Researcher: Which surface does this minibinder cover on its target, an aspartyl protease from the TACK group?

The target sequence is: MALRVRLRIRGSETSITTSALVNSGFEAEEPQLVIPIKLAEALSLTNLQASIEDLSVAGGGRVSGYRIEERISVELIMEDRKPVKAEAVATILPGEGEVIISDNLASNLGIVILDPHKGLWCLRDELNRRERTTVQSEKWI

The 69-residue starting binder is: NLADMTEEDFVREFQQLILDYLRQQDAAAGELEEREIRRRHMRAVRRVLRRYHRRRRLMAILNGGEPPQ

This is the structural model for those sequences.
Amino acid sequence: MALRVRLRIRGSETSITTSALVNSGFEAEEPQLVIPIKLAEALSLTNLQASIEDLSVAGGGRVSGYRIEERISVELIMEDRKPVKAEAVATILPGEGEVIISDNLASNLGIVILDPHKGLWCLRDELNRRERTTVQSEKWI
Amino acid sequence: NLADMTEEDFVREFQQLILDYLRQQDAAAGELEEREIRRRHMRAVRRVLRRYHRRRRLMAILNGGEPPQ
């Protein structure tokens, strides 16, 4: 089961809004997101100072990505209220086709998962008052 | 030579693979070619990362078990 939200990701001169997978199995000590190569190009992130980072994935696998040294700004987009802003580490992960956010970043955006099977969520300040649904995935292949 | 490479050298190789992938996908004629380019890219990425991790293990052994930053 997968829960997706709409996230605006700010590059140096432009921003792009796309779906982002909320993945409780992506545990990081920092607010972090994985970015597909095609999206990283569109945001002009492919030439920035970076390092190689190892990530743990569900199922016990490990992958390595291209960690951008400067943090970037992201915003959780909702049609009925102003966005929630956060700062995050961006990691370009070859082979990944969609944006995935860490549990820390989801927490900083205030995301509460209500029903992962039905794709229901809310903001922390909406608990017991409002339910929101998953969005359609966007692939960057 | 693996011992002569720095972490910056591997980051540069990784970056070049990303740029090559983007250039090749721009020139791709259709979905079949796009998939083939992706497969080749993933193989190349795995080769670079395998060499990178092997070097990190080698340097850790030579420095008394202290991993490089």

Modeller: Two binder helices lie across a largely nonpolar patch formed by target I37, I52, Y66 and P94, bordered by charged K38, E41 and D54. All structures and outcomes here are computed rather than measured, with each effect drawn from comparing predicted interfaces.

Researcher: What does V45N+R56T do in the binder's second helix?

Modeller: It is predicted to be harmful. Binder V45 rests against target P94, while R56 grazes target D54. The candidate cannot be placed reliably, so I can only infer that polar asparagine suits the proline ring less well.

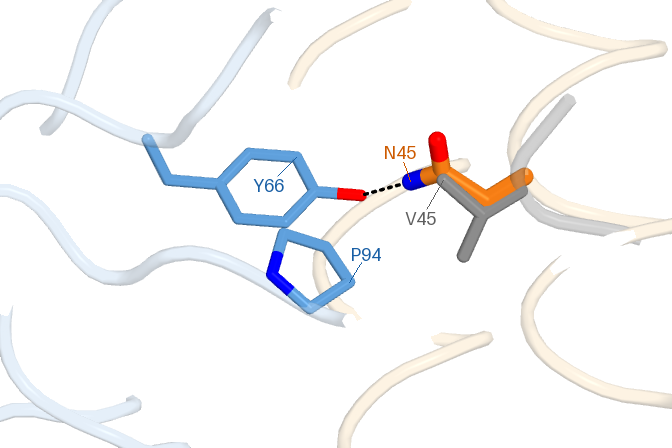
V45N near target Y66 and P94, with the old side chain gray, the new one orange and target residues blue. Dashes in these pictures mark polar contacts in a single prediction; some don't hold up in repeat predictions, and the text doesn't count them.

Researcher: And V11E+I18M, in the first helix?

Modeller: Predicted binding is weaker than for the starting design. Binder V11 meets target S51 and I52, and I18 meets target I37, T46 and Y66. The new arrangement is uncertain; burying a charge or substituting a more flexible chain could each be costly.

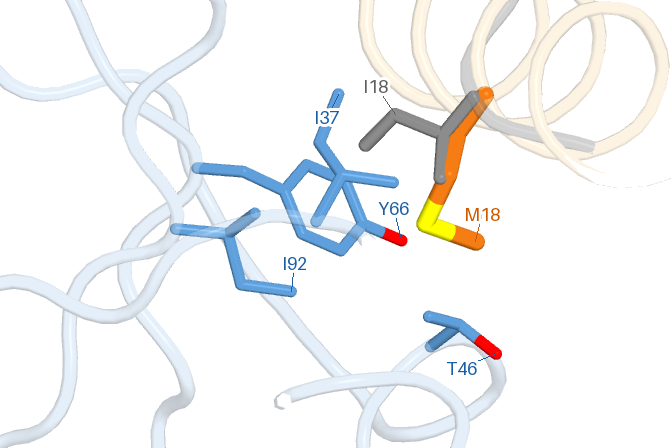
I18M, overlaid on the earlier pose, with target I37, T46, Y66 and I92.

Researcher: What about R12Q+Q15R?

Modeller: That is a predicted loss. Binder R12 has no lasting partner, but Q15 hydrogen-bonds to target Y66 and the T46 backbone. Those bonds may be disturbed, though without a dependable structure neither substitution can be singled out.

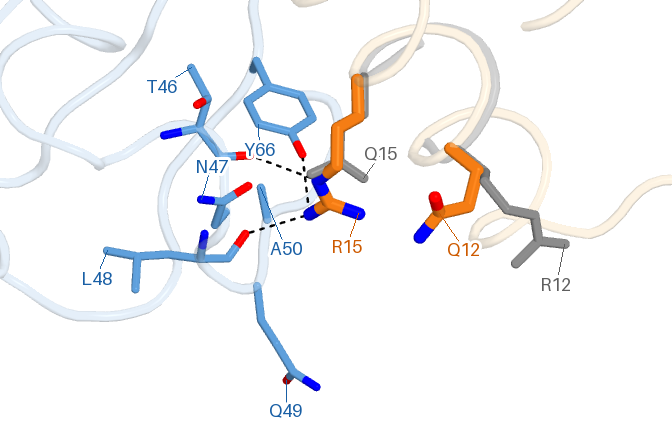
R12Q+Q15R beside target T46 through A50 and Y66.

Researcher: How does F10Q+Y21F fare?

Modeller: It is predicted to bind far worse. Binder F10 brushes target I52, and Y21 leans on target I37. The candidate's placement is unresolved, so either the lost ring at 10 or the lost hydroxyl at 21 might matter.

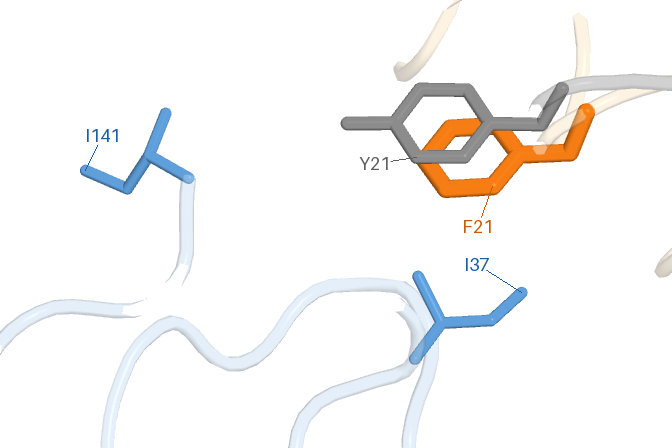
Y21F with target I37 and I141.

Researcher: And Q25E+A29R?

Modeller: A large predicted loss. Binder Q25 lies against target K38, while A29, in a loop, makes no consistent contact. Glutamate might be expected to attract that lysine, but no trustworthy arrangement emerges, and the contacts leave the loss unexplained.

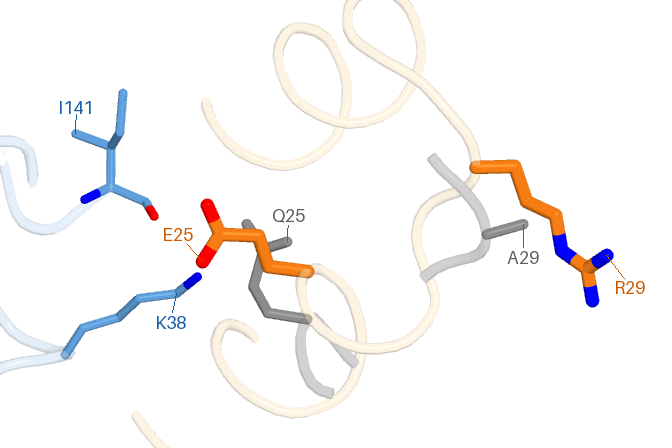
Q25E+A29R near target K38 and I141.

Researcher: What happens with F14H+R38I?

Modeller: Predicted binding is much weaker. Binder F14 nestles among target I52, G65, Y66 and P94, whereas binder R38 only skims target I141. The new geometry is uncertain, but a smaller, more polar ring plausibly fills that central site poorly.

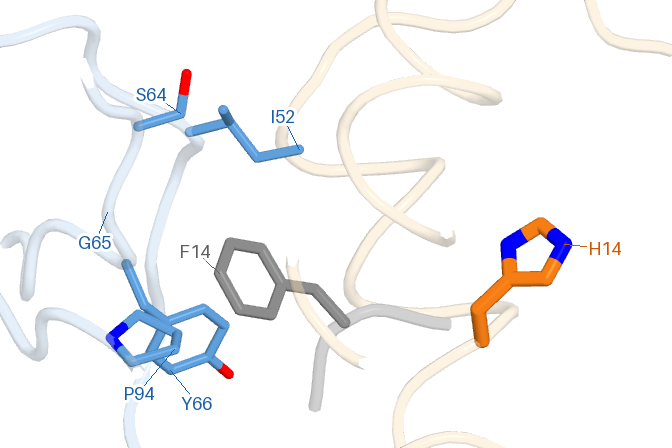
F14H, overlaid on the earlier pose, among target I52, G65, Y66 and P94.

Researcher: What about E8Q+H41F?

Modeller: A large predicted gain, and this candidate replaces the starting design as the current lead. Binder H41 touches target I37; phenylalanine also reaches P94. Binder Q8, unlike E8, brushes target A50, which binder V11 now contacts too, although I18 loses target I37. Broader nonpolar coverage or removing a negative charge could contribute.

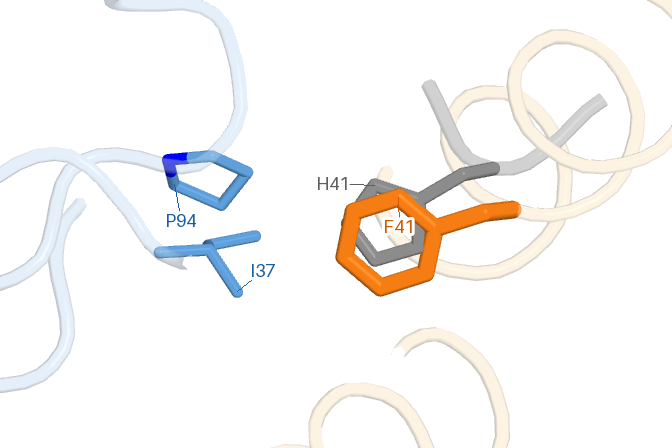
H41F beside target I37 and P94.

Researcher: What does Q15R+V48F do to that lead?

Modeller: It is predicted to be helpful, and both substitutions carry forward. Binder R15 keeps glutamine's hydrogen bonds to target Y66 and the T46 backbone. F48 reaches target I52, where valine has no steady contact, while binder L49 loses I52 and H53 loses its bond to target D54. The added ring may explain the gain, but Q15R appears in both a loss and a gain, so its own effect is unclear.

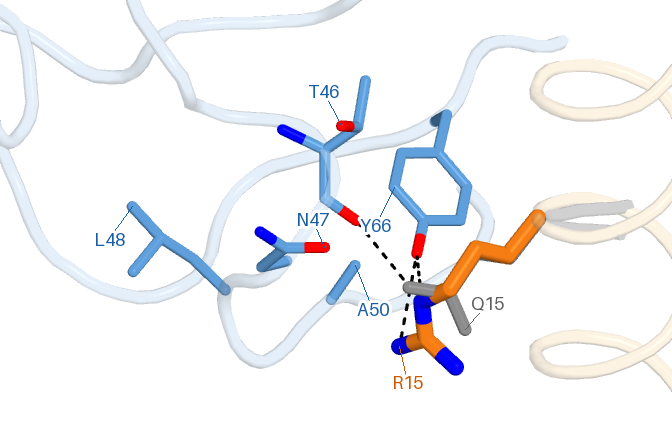
Q15R with target T46, N47, L48, A50 and Y66.

Researcher: And F10Y+V11L?

Modeller: It is predicted to bind worse than the current lead. Either ring at binder position 10 only grazes target I52. Leucine at 11 keeps target A50 and S51 but trades I52 for Y66, suggesting that compact valine fits this strand better.

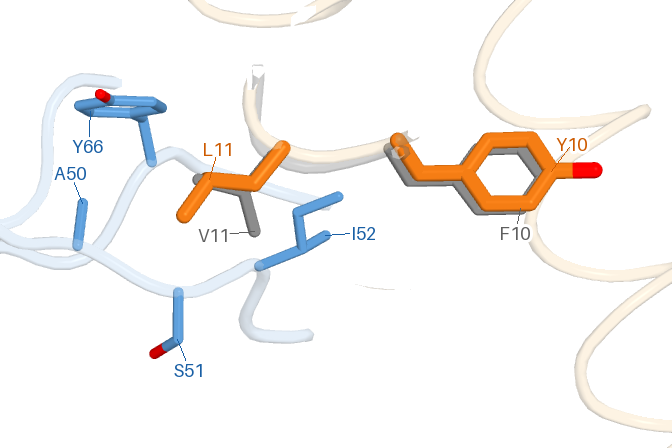
F10Y+V11L near target A50, S51, I52 and Y66.

Researcher: How about R15M+D26Y?

Modeller: A large predicted loss. Methionine cannot reproduce binder R15's hydrogen bonds, neither new side chain holds a target contact, and the binder shifts. Removing binder D26 should relieve repulsion from target E41, but any such benefit appears outweighed.

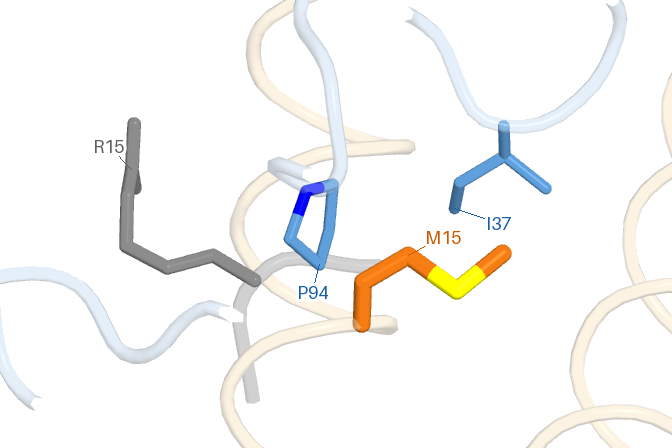
R15M, with the old binder overlaid on the new pose, and target I37 and P94.

Researcher: What does Q25M+E66T do?

Modeller: It is predicted to be harmless, with no gain, so the lead stays. Binder position 25 loses its contact with target K38, and binder loop position 66 is unengaged either way. That lysine contact therefore seems dispensable.

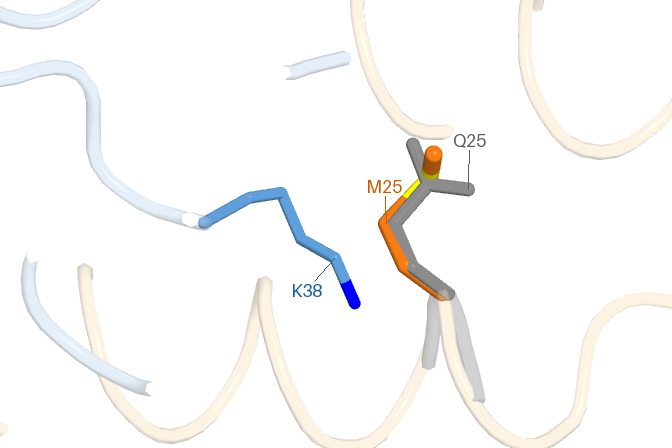
Q25M beside target K38.

Researcher: And F14Y+F41I?

Modeller: Predicted binding is far weaker, with no reliable placement. Both binder phenylalanines touch target P94 in the lead, with F14 also against target I52, G65 and Y66. Tyrosine's hydroxyl may be hard to bury there, although the ring at 41 disappears simultaneously.

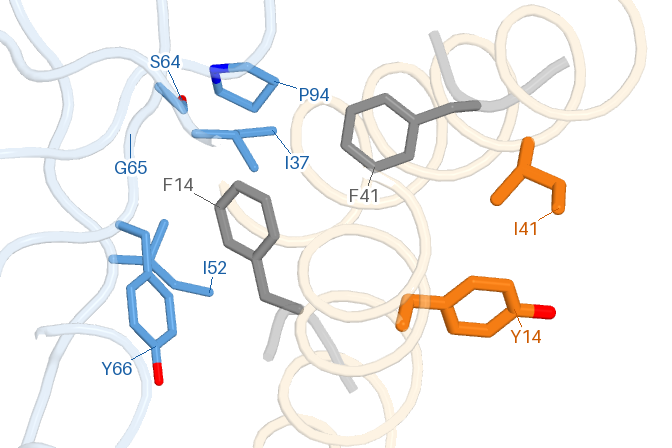
F14Y+F41I, overlaid on the earlier pose, with target I37, I52, G65, Y66 and P94.

Researcher: What about R15H+M42A?

Modeller: It is predicted to be very harmful. Histidine may fall short of target T46 and Y66, which binder R15 reaches, and alanine removes most of the side chain covering target P94 and G95. Both are inferences, since the candidate's position is uncertain.

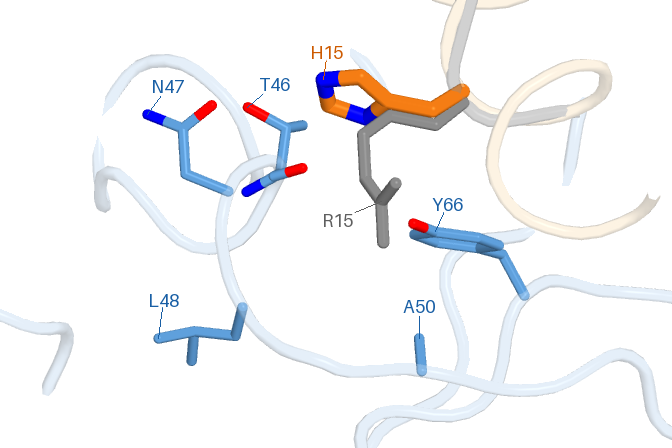
R15H near target T46, N47, L48, A50 and Y66.

Researcher: How does F41I+R55W compare?

Modeller: Predicted binding is about unchanged, and the lead is kept. Binder position 41 loses target I37 and P94, I18 picks up target I92, and neither residue at 55 engages steadily. This points toward F14Y as the trouble in F14Y+F41I, unless R55W is compensating here.

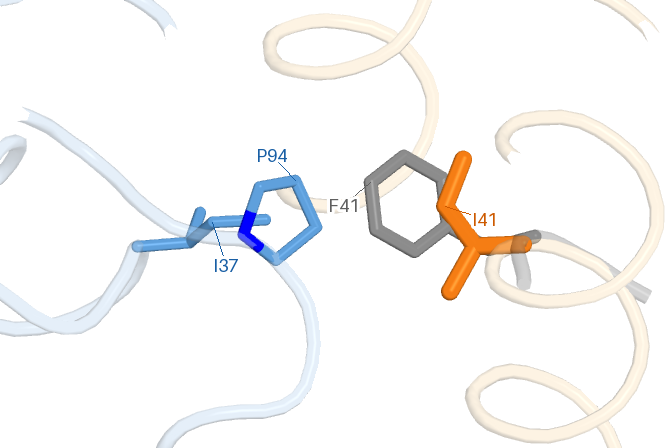
F41I with target I37 and P94.

Researcher: And F41H+R55W?

Modeller: A predicted gain, making this the current lead. The restored binder H41 keeps target I37 but gives up P94, and W55 still has no stable partner. With W55 present, histidine outperforms isoleucine, perhaps by retaining I37. The contacts do not explain the gain over the previous lead, and the result cautions against crediting phenylalanine alone for E8Q+H41F.

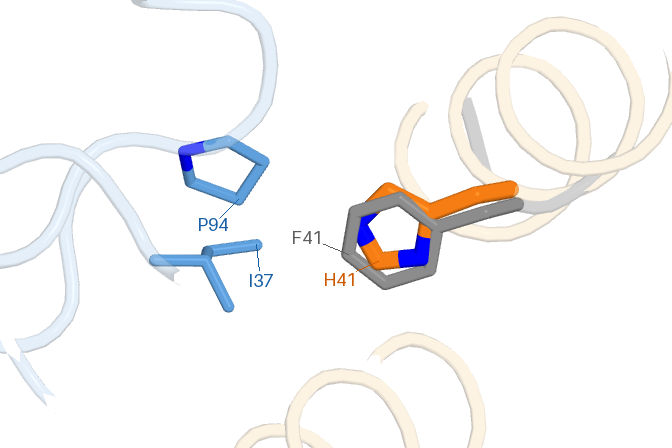
F41H with target I37 and P94.

Researcher: What does I18V+L19N do?

Modeller: It is predicted to bind much worse. Shortening binder I18 keeps target I37 but loses Y66. L19 grazes target T46, and asparagine only adds a glancing touch of N47. Binder V11 also loses target A50. Although R15 gains hydrogen bonds to target Y66 and the L48 backbone relative to this lead, they apparently cannot offset the lost packing.

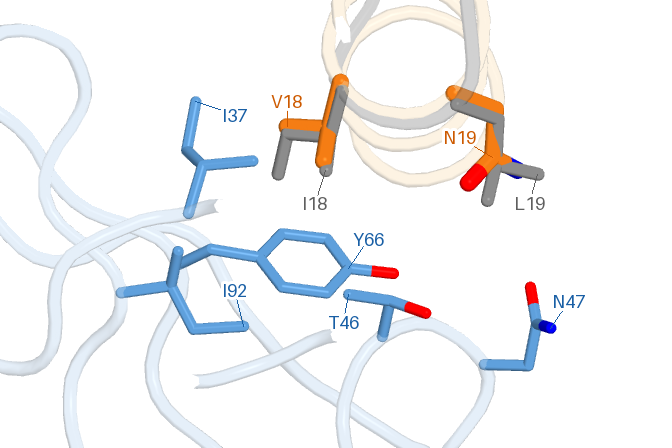
I18V+L19N among target I37, T46, N47, Y66 and I92.

Researcher: Which design comes out best overall?

Modeller: The one carrying E8Q+Q15R+V48F+R55W, with position 41 back at histidine. It is predicted to bind far better than the start, and its interface is modelled with confidence.

Its sequence is: NLADMTEQDFVREFRQLILDYLRQQDAAAGELEEREIRRRHMRAVRRFLRRYHRWRRLMAILNGGEPPQ

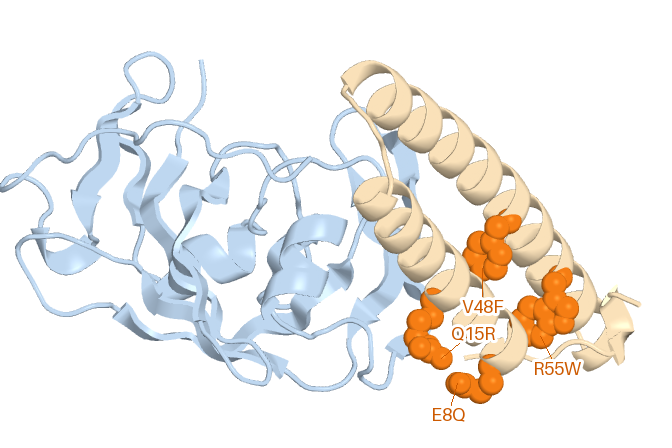
The final complex, with the target pale blue, the binder pale orange and the side chains of E8Q+Q15R+V48F+R55W as orange spheres.

Researcher: So what does this target want from a binder?

Modeller: The predictions favor closely fitted nonpolar coverage, though paired substitutions leave individual contributions uncertain. On the first helix, that means phenylalanine at 14 between target I52, Y66 and P94, compact valine at 11 along target A50 to I52, and isoleucine at 18 spanning target I37 and Y66. Binder Y21 and L22 also cover target I37. Position 15 suits a long polar side chain, glutamine or arginine, although the final model shows only packing against target Y66.

On the second helix, they favor nonpolar M42 and V45 over target P94, with aromatic F48 and Y52 against target I52. Binder H53 hydrogen-bonds to target S64, and position 41 accepts histidine or phenylalanine. Binder Q8 and W55 accompany gains without a clear structural role.

The predictions disfavor candidates that add polarity at binder positions 10, 14 or 45, enlarge or charge 11, reshape 18, trim 42, or put methionine or histidine at 15. Nor do they reward candidates offering a complementary charge at the rim, or extra hydrogen bonds at the expense of packing.